The target is excinuclease ABC subunit C from Actinomycetes, or possibly one domain of it.

Target sequence: MAFVYILECSDGSLYTGSTDRDVEHRVWQHNHDDAWAANHTRRHRPVNLVWCASVPDAGRAFALEKQIQGWSRAKKLALIDGRLEDLPALSRSRSGQTP

Starting nanobody, numbered sequentially along the chain: QVQLAETGGGLVQPGGARTLSCAASESILGIMAIGWYRQAPGKPRELVAEISIPGDENYGDSLKGRFTISRDNAANTVNLQMNNLAPEDTALYYCNALRLRGGEFDDYWGQGTQVTVSS

Predicted structure:
Amino acid sequence: MAFVYILECSDGSLYTGSTDRDVEHRVWQHNHDDAWAANHTRRHRPVNLVWCASVPDAGRAFALEKQIQGWSRAKKLALIDGRLEDLPALSRSRSGQTP
Amino acid sequence: QVQLAETGGGLVQPGGARTLSCAASESILGIMAIGWYRQAPGKPRELVAEISIPGDENYGDSLKGRFTISRDNAANTVNLQMNNLAPEDTALYYCNALRLRGGEFDDYWGQGTQVTVSS
Repeated sequence: MAFVYILECSDGSLYTGSTDRDVEHRVWQHNHDDAWAANHTRRHRPVNLVWCASVPDAGRAFALEKQIQGWSRAKKLALIDGRLEDLPALSRSRSGQTP
Repeated sequence: QVQLAETGGGLVQPGGARTLSCAASESILGIMAIGWYRQAPGKPRELVAEISIPGDENYGDSLKGRFTISRDNAANTVNLQMNNLAPEDTALYYCNALRLRGGEFDDYWGQGTQVTVSS
């Protein structure tokens, strides 16, 4: 059992992570533990959990983290709001072979 | 409960091509990721390819760019085009769906379809 999650940082940015441990403790680390927090979350505290989901294993959770990290803000917000049906259309607005 | 049905397996000669198809029992627009894993005898199951709702594609490292995944949302199918097949591609190929529901991702697996590459 693992988790993939999204935090909202103090600057309004969205941070995607995964953990095989307690999500609440991981959020606490982002807010309070300089050794274990990510650089982005440490610089933009406080951070708040805005979405999470359990995943069957850590490998799948990490793969989902990497996928979602690459999404536009609009796609991440659709996920947070439970609007999965909007994701295909939001991808077309970012279509093309831009780097 | 998502039910997955694989088709397209069989015997193929080295260098040949094959297309696998996976049909889902419900709309794939509700499935976060759907794709293919394979398992050869005595080896661990490995990712072949998967495609997400937005259309992001992820491939296993061992495939050397020979395989292409595609999605047909209207037909509720995901297809795997396999080119330049070699004996090391012989395996049982499984369709897999990762569905998000109620804050949980759950795995659904097909029964598998055998692809055998022989001389």

Every structure and binding outcome here is computed, not measured.

## L98G and D107A

We begin in the binder's CDR3, where L98 rests against target P56, R60 and L64, and D107 forms a salt bridge with R60. With L98G and D107A together, predicted binding suffers badly. No reliable pose emerges. Stripping both side chains probably removes too much support around R60, though we cannot apportion the blame.

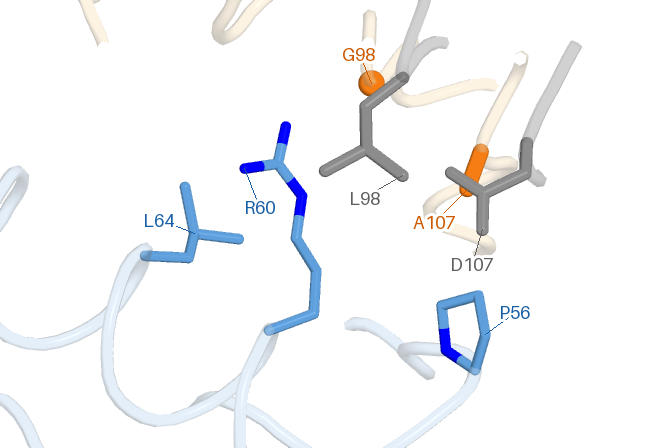
L98G and D107A beside target P56, R60 and L64, with old side chains gray, new ones orange and target residues blue. Throughout, dashed lines are the polar contacts of just the one model drawn; the text follows the consensus of the predictions, so the two can differ.

## P54A

In CDR2, P54 touches target W71 and K75, and its backbone hydrogen-bonds to S91. The P54A variant looks like a better binder in the model, and we carry it forward. Alanine keeps W71 and S91 but loses K75, while binder L98 leaves target P56. Lost contacts don't explain a gain; perhaps the loop settles more comfortably without proline's rigid ring.

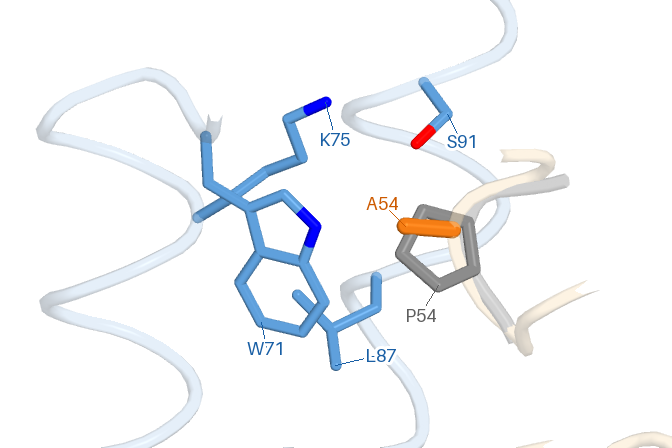
P54A with target W71, K75, L87 and S91.

## F105Q

Here we examine F105Q. This CDR3 phenylalanine lies against target V4, W51, A53, S54, V55 and L64, and pairs its backbone with S54. Predicted binding is diminished. Glutamine finds no lasting contact, and binder G103 also loses its backbone bond to target S54. A polar side chain seems unable to anchor the loop on this largely hydrophobic patch.

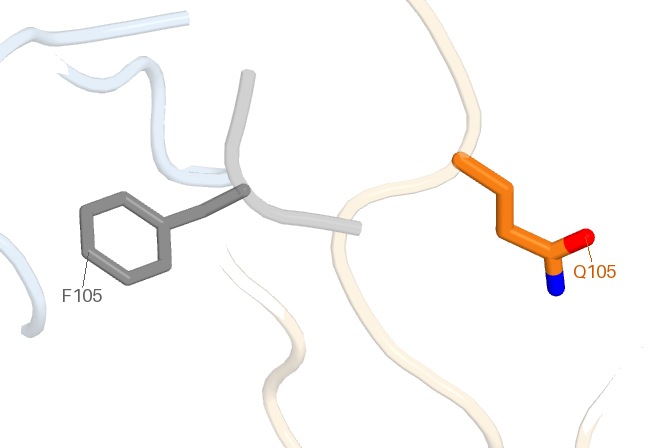
F105Q, with the old binder laid onto the new pose.

## N96Y

Binder N96, in CDR3, hydrogen-bonds to target R60. Introduced here, N96Y is a neutral change for predicted binding, so we keep asparagine. Tyrosine makes the same kind of bond, while binder D107 loses its salt bridge to R60. That bridge may not be essential.

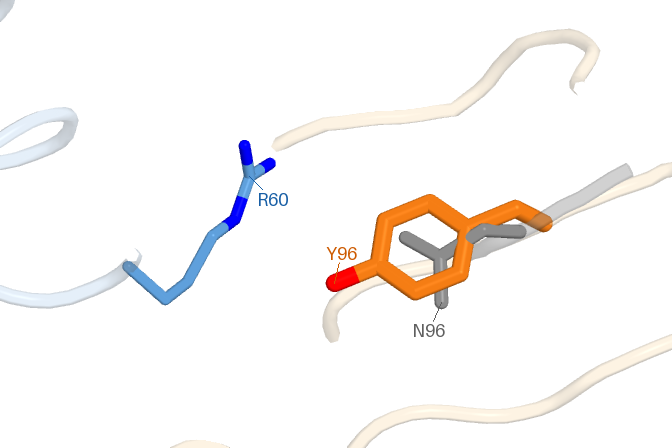
N96Y with target R60.

## N96T and L100A

Again N96 is bonded to target R60, and farther along CDR3, L100 leans on target L84. If the binder undergoes N96T and L100A, the complex is expected to form far less readily. Threonine only grazes R60, and alanine hardly reaches L84. Both side chains may be too short, but their effects are not separated.

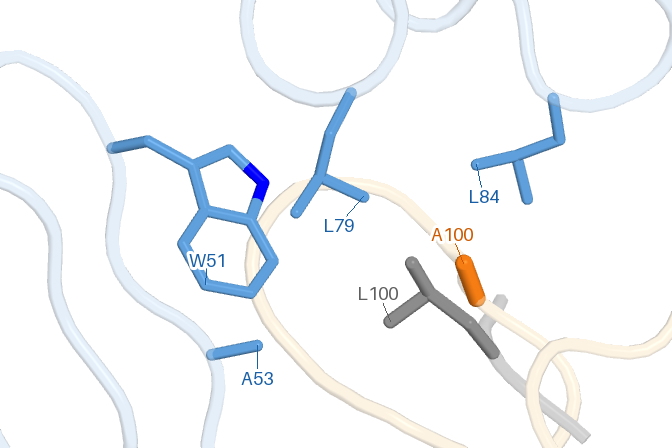
L100A with target W51, A53, L79 and L84.

## G55N

Next comes G55N, at a CDR2 glycine with no persistent target contact. The computed verdict is stabilizing, and this becomes the best design so far. Asparagine reaches target S91, plausibly extending the interface beside the backbone bond from binder A54.

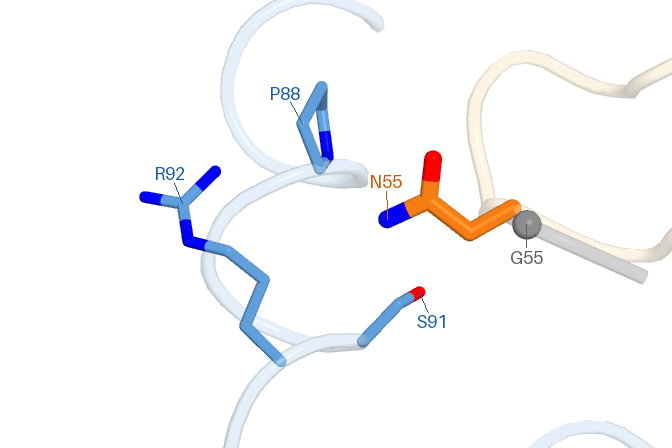
G55N with target P88, S91 and R92.

## M32F and D107Y

M32, in CDR1, touches target W71, and binder D107 has its salt bridge to target R60. As for M32F with D107Y, predicted binding improves, and both mutations stay. Phenylalanine spans target W71 and L64, and tyrosine lies against P56 and R60, although binder L98 leaves R60. Broad aromatic surfaces probably repay the lost salt bridge, but neither mutation can claim the credit alone.

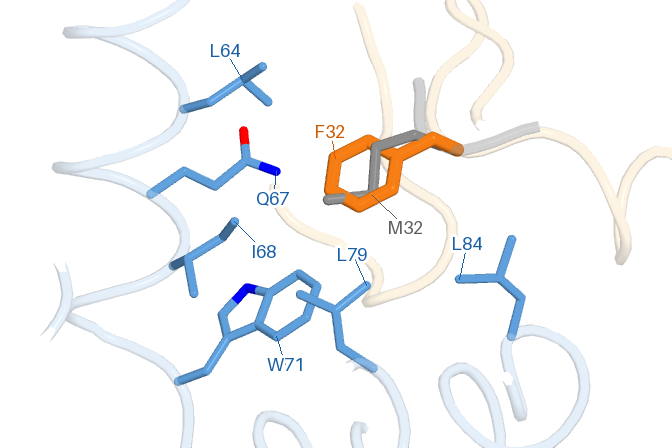
M32F with target L64, Q67, I68, W71, L79 and L84.

## G30K and I31F

In CDR1, G30 just brushes target L84, and I31 has no regular partner. The G30K and I31F variant is predicted to bind neither better nor worse than the best design so far, so we leave it. Neither new side chain engages the target, suggesting that both sit outside the working interface.

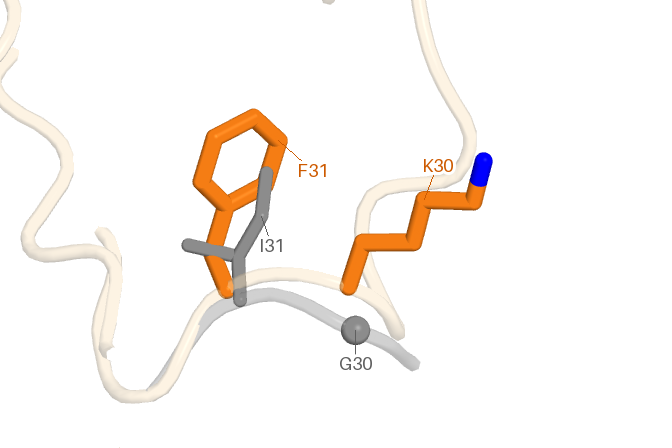
G30K and I31F on the binder.

## F32S and L100M

Now consider F32S with L100M. Binder F32 bridges target L64 and W71, while L100 only skims target W51, A53, L79 and L84. Modelled binding is greatly diminished. Methionine settles against W51 and L84, but serine makes no stable contact, and binder F105 loses side-chain contact with target V4 and S54. Losing the ring at 32 is a plausible cause, though methionine may contribute.

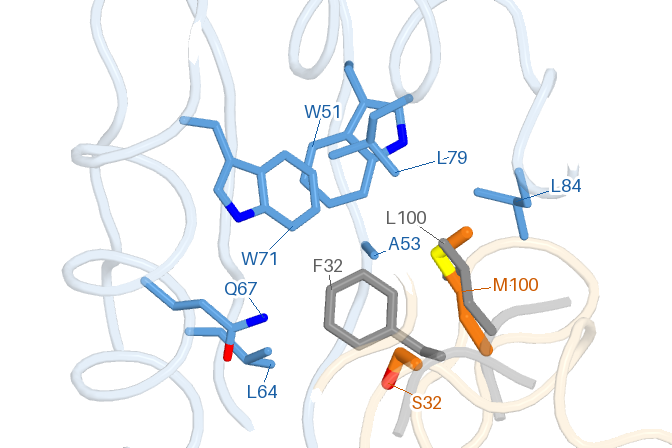
L100M and F32S with target W51, A53, L64, W71 and L84.

## D56V

Binder D56, in CDR2, hydrogen-bonds to target Q67 and W71. Putting in D56V is a setback for predicted binding. Valine still touches Q67, but its side chain cannot hydrogen-bond. Binder S52 picks up a bond to target Q67 and binder I53 meets target L84, yet these apparently do not replace the carboxylate.

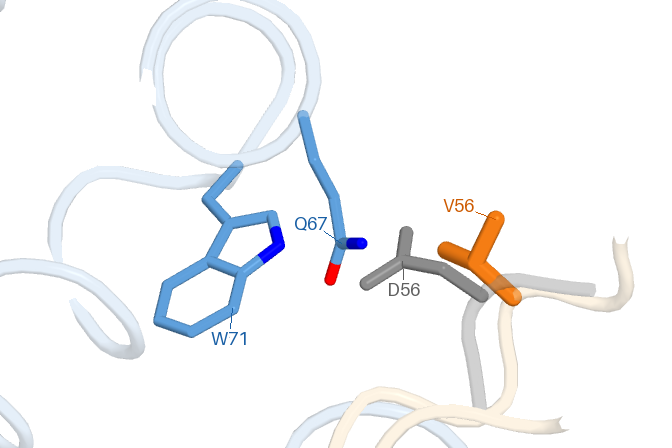
D56V with target Q67 and W71.

## F105H

We return to binder F105, nestled between the target's strands and L64. If it undergoes F105H, the complex is predicted to form much less readily. Histidine holds no steady contact, and binder N55 loses target S91, although L100 gains target W51 and A53. A ring alone seems insufficient, probably because histidine is smaller and more polar.

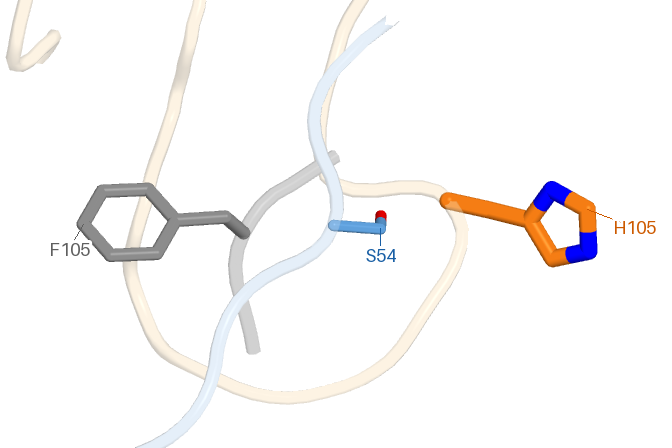
F105H with target S54, the old binder laid onto the new pose.

## L98E and F105L

This variant combines L98E, at a leucine touching target L64, with F105L, at the phenylalanine covering the target's strands. The predicted verdict is strongly destabilizing. Glutamate makes a salt bridge with target R60, while binder Y107 loses that arginine. L105 keeps the backbone bond to target S54, but its side chain reaches only V55. Both positions let go of L64, and the new charge pair probably cannot offset the lost hydrophobic contact.

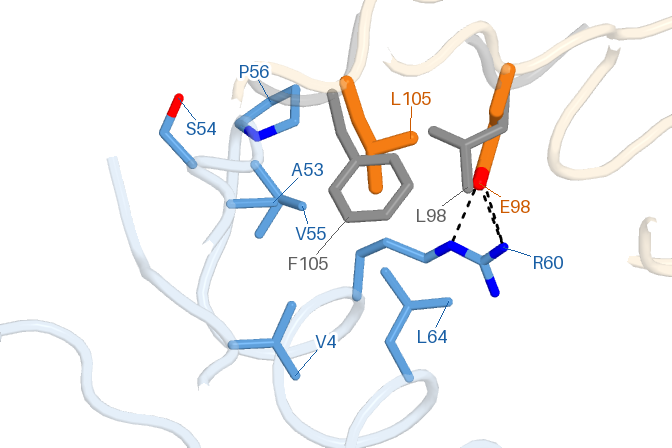
F105L and L98E with target V4, A53, S54, V55, R60 and L64.

## R99T and D106N

Neither R99 nor D106, both in CDR3, has a sustained contact with the target. With R99T and D106N, predicted binding improves, and we carry both forward. The new residues stay off the target too, and the only gain is binder I53 meeting target L84. The contacts don't really explain this result; removing the two charges might affect the loop's shape.

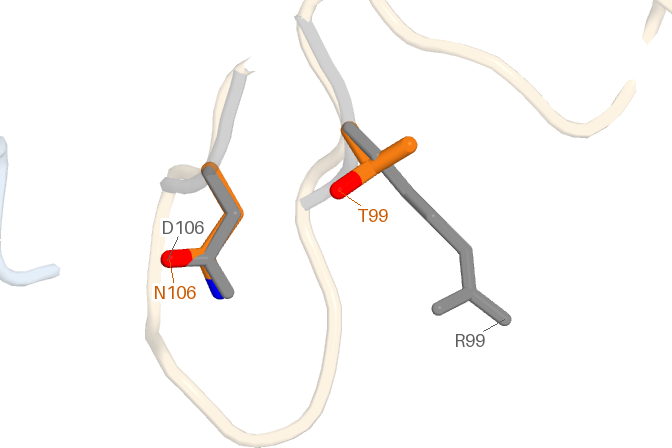
D106N and R99T on the binder.

## G103Y and F105Q

Binder G103 and F105 both pair their backbones with target S54, and F105 fills the neighboring hydrophobic patch. In the model, the G103Y and F105Q variant looks like a far worse binder than the best design so far. Tyrosine finds target F3 and C52, and binder F32 gains target I68 and L79, but glutamine is unattached and the S54 pairing is gone. F105Q already hurt alone, so it likely bears part of the blame.

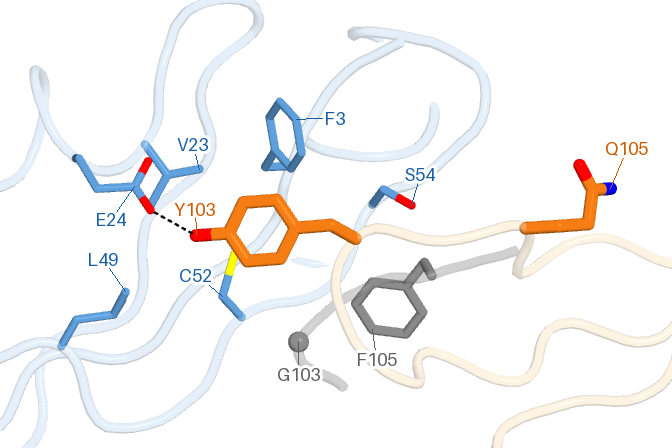
F105Q and G103Y with target F3, C52 and S54, the old binder laid onto the new pose.

## F32M and L100F

Here we look at F32M and L100F. Binder F32 touches target L64 and W71, and L100 now rests on target W51. Predicted binding is reduced. F100 spreads over W51, A53, L79 and L84, but methionine keeps only W71. Binder N58 also loses its bond to target Q67, and F105 its side-chain contact with target S54. The larger ring may disturb the fit, or methionine may cover too little.

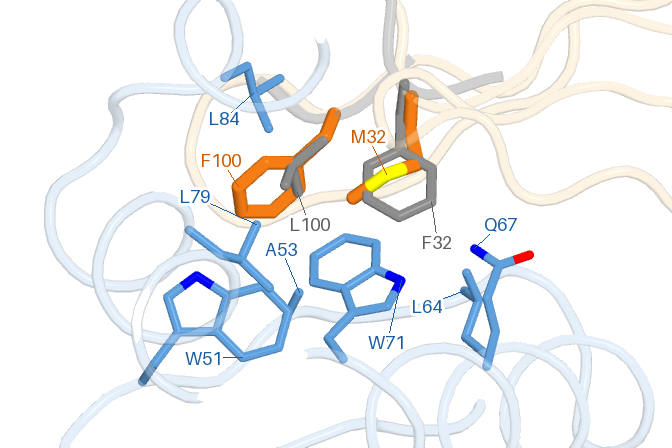
L100F and F32M with target W51, A53, L64, W71, L79 and L84.

## N58L

In CDR2, N58 hydrogen-bonds to target Q67. Introducing N58L is neutral for computed binding, and asparagine stays. Leucine makes no lasting contact, so this bond appears dispensable, unlike the hydrogen bonding of binder D56.

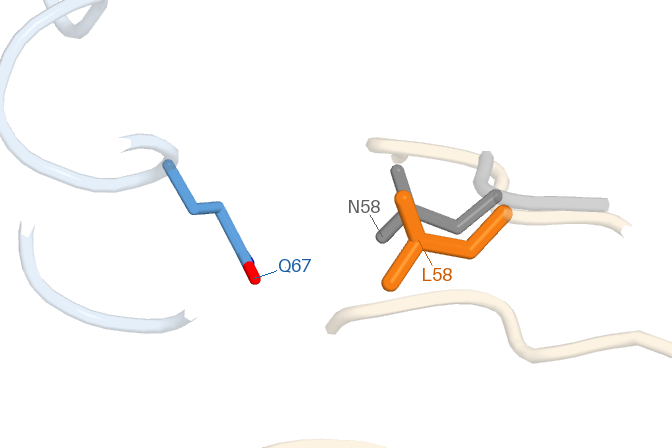
N58L with target Q67.

## I53K

I53, also in CDR2, sits against target L84, L87 and P88. Given I53K, the complex is expected to form less readily. Lysine still reaches the leucines but loses P88, and binder F32 slips off target L64. A flexible, charged side chain probably suits this greasy surface less well than a branched hydrocarbon.

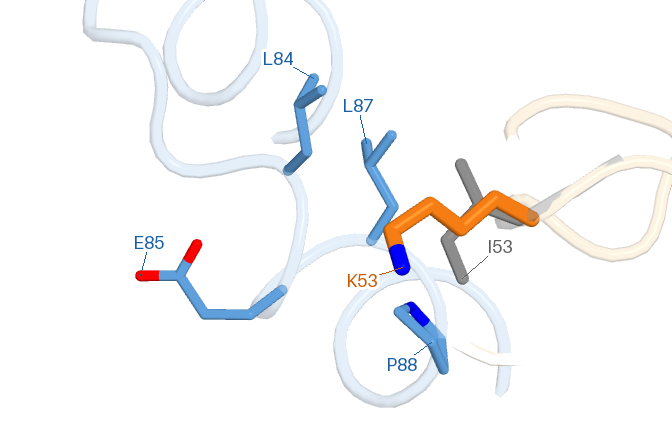
I53K with target L84, E85, L87 and P88.

## L100V and F105L

Binder L100 touches target W51, beside the broad patch that F105 covers. For L100V with F105L, the computed verdict is heavily destabilizing. The model cannot place the binder with confidence, so we have no contacts to read. Shrinking both side chains may leave CDR3 too little grip on the target's strands.

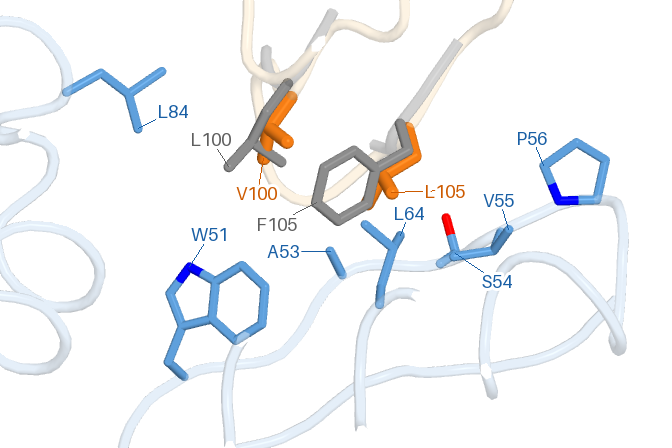
F105L and L100V with target W51, A53, S54, V55, L64 and L84.

## G30E

Binder G30, in CDR1, makes only glancing contact with target L84. As for G30E, predicted binding is essentially unaffected, and we keep glycine. Glutamate likewise only grazes L84, while binder I53 loses contact with it. Together with the earlier lysine variant, this suggests that position 30 tolerates either charge.

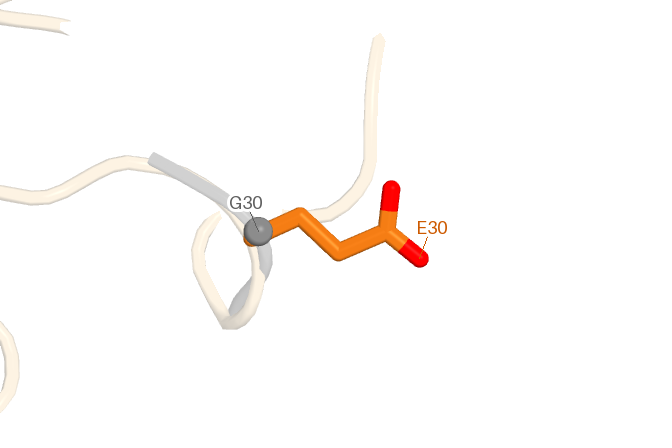
G30E on the binder.

## What the target wants

The best design overall carries M32F, P54A, G55N, R99T, D106N and D107Y. It is predicted to bind far better than the starting nanobody, with a confidently modelled interface.

Final sequence: QVQLAETGGGLVQPGGARTLSCAASESILGIFAIGWYRQAPGKPRELVAEISIANDENYGDSLKGRFTISRDNAANTVNLQMNNLAPEDTALYYCNALTLRGGEFNYYWGQGTQVTVSS

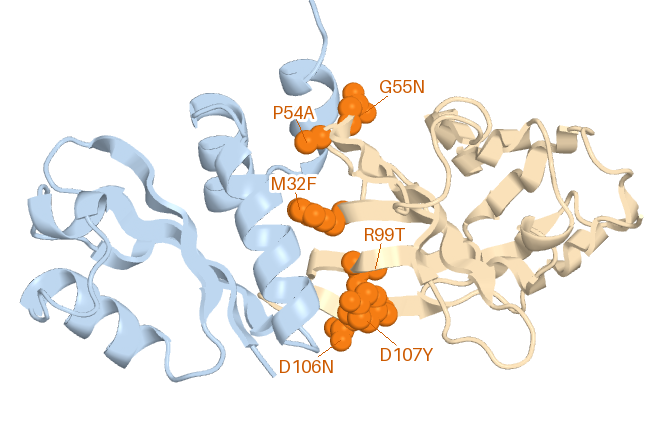
The whole final complex, with the target pale blue, the binder pale orange and side chains that differ from the start as orange spheres.

Above all, the predictions favor phenylalanine at binder position 105, covering target V4, W51, A53, V55 and L64, with the backbones of 103 and 105 paired to target S54. Glutamine and histidine each do worse there, as do both variants containing leucine. Around it, the favored design has leucines at 98 and 100, against target L64 and W51, and aromatics at 32 and 107. Binder F32 spans target L64 and W71, while Y107 lies against target P56 and R60 and hydrogen-bonds to D57. These four positions were changed only in pairs, so their individual roles are less certain.

In CDR2, the predictions favor hydrophobic isoleucine at 53 for target L84, L87 and P88, alanine at 54 and asparagine at 55 near target S91, and a hydrogen-bond acceptor, aspartate, at 56 for target W71 and Q67. Binder E50 forms a salt bridge with target R60, but was never varied. Uncharged residues at 99 and 106 are favored as a pair, while 30, 31, 58 and 96 tolerate some change.

The predictions argue against shrinking the hydrophobic anchors or making them polar, putting a charge at 53, and removing the hydrogen bonding at 56. They also warn against trusting a new contact for its own sake, since several variants gain one and are still predicted to bind worse.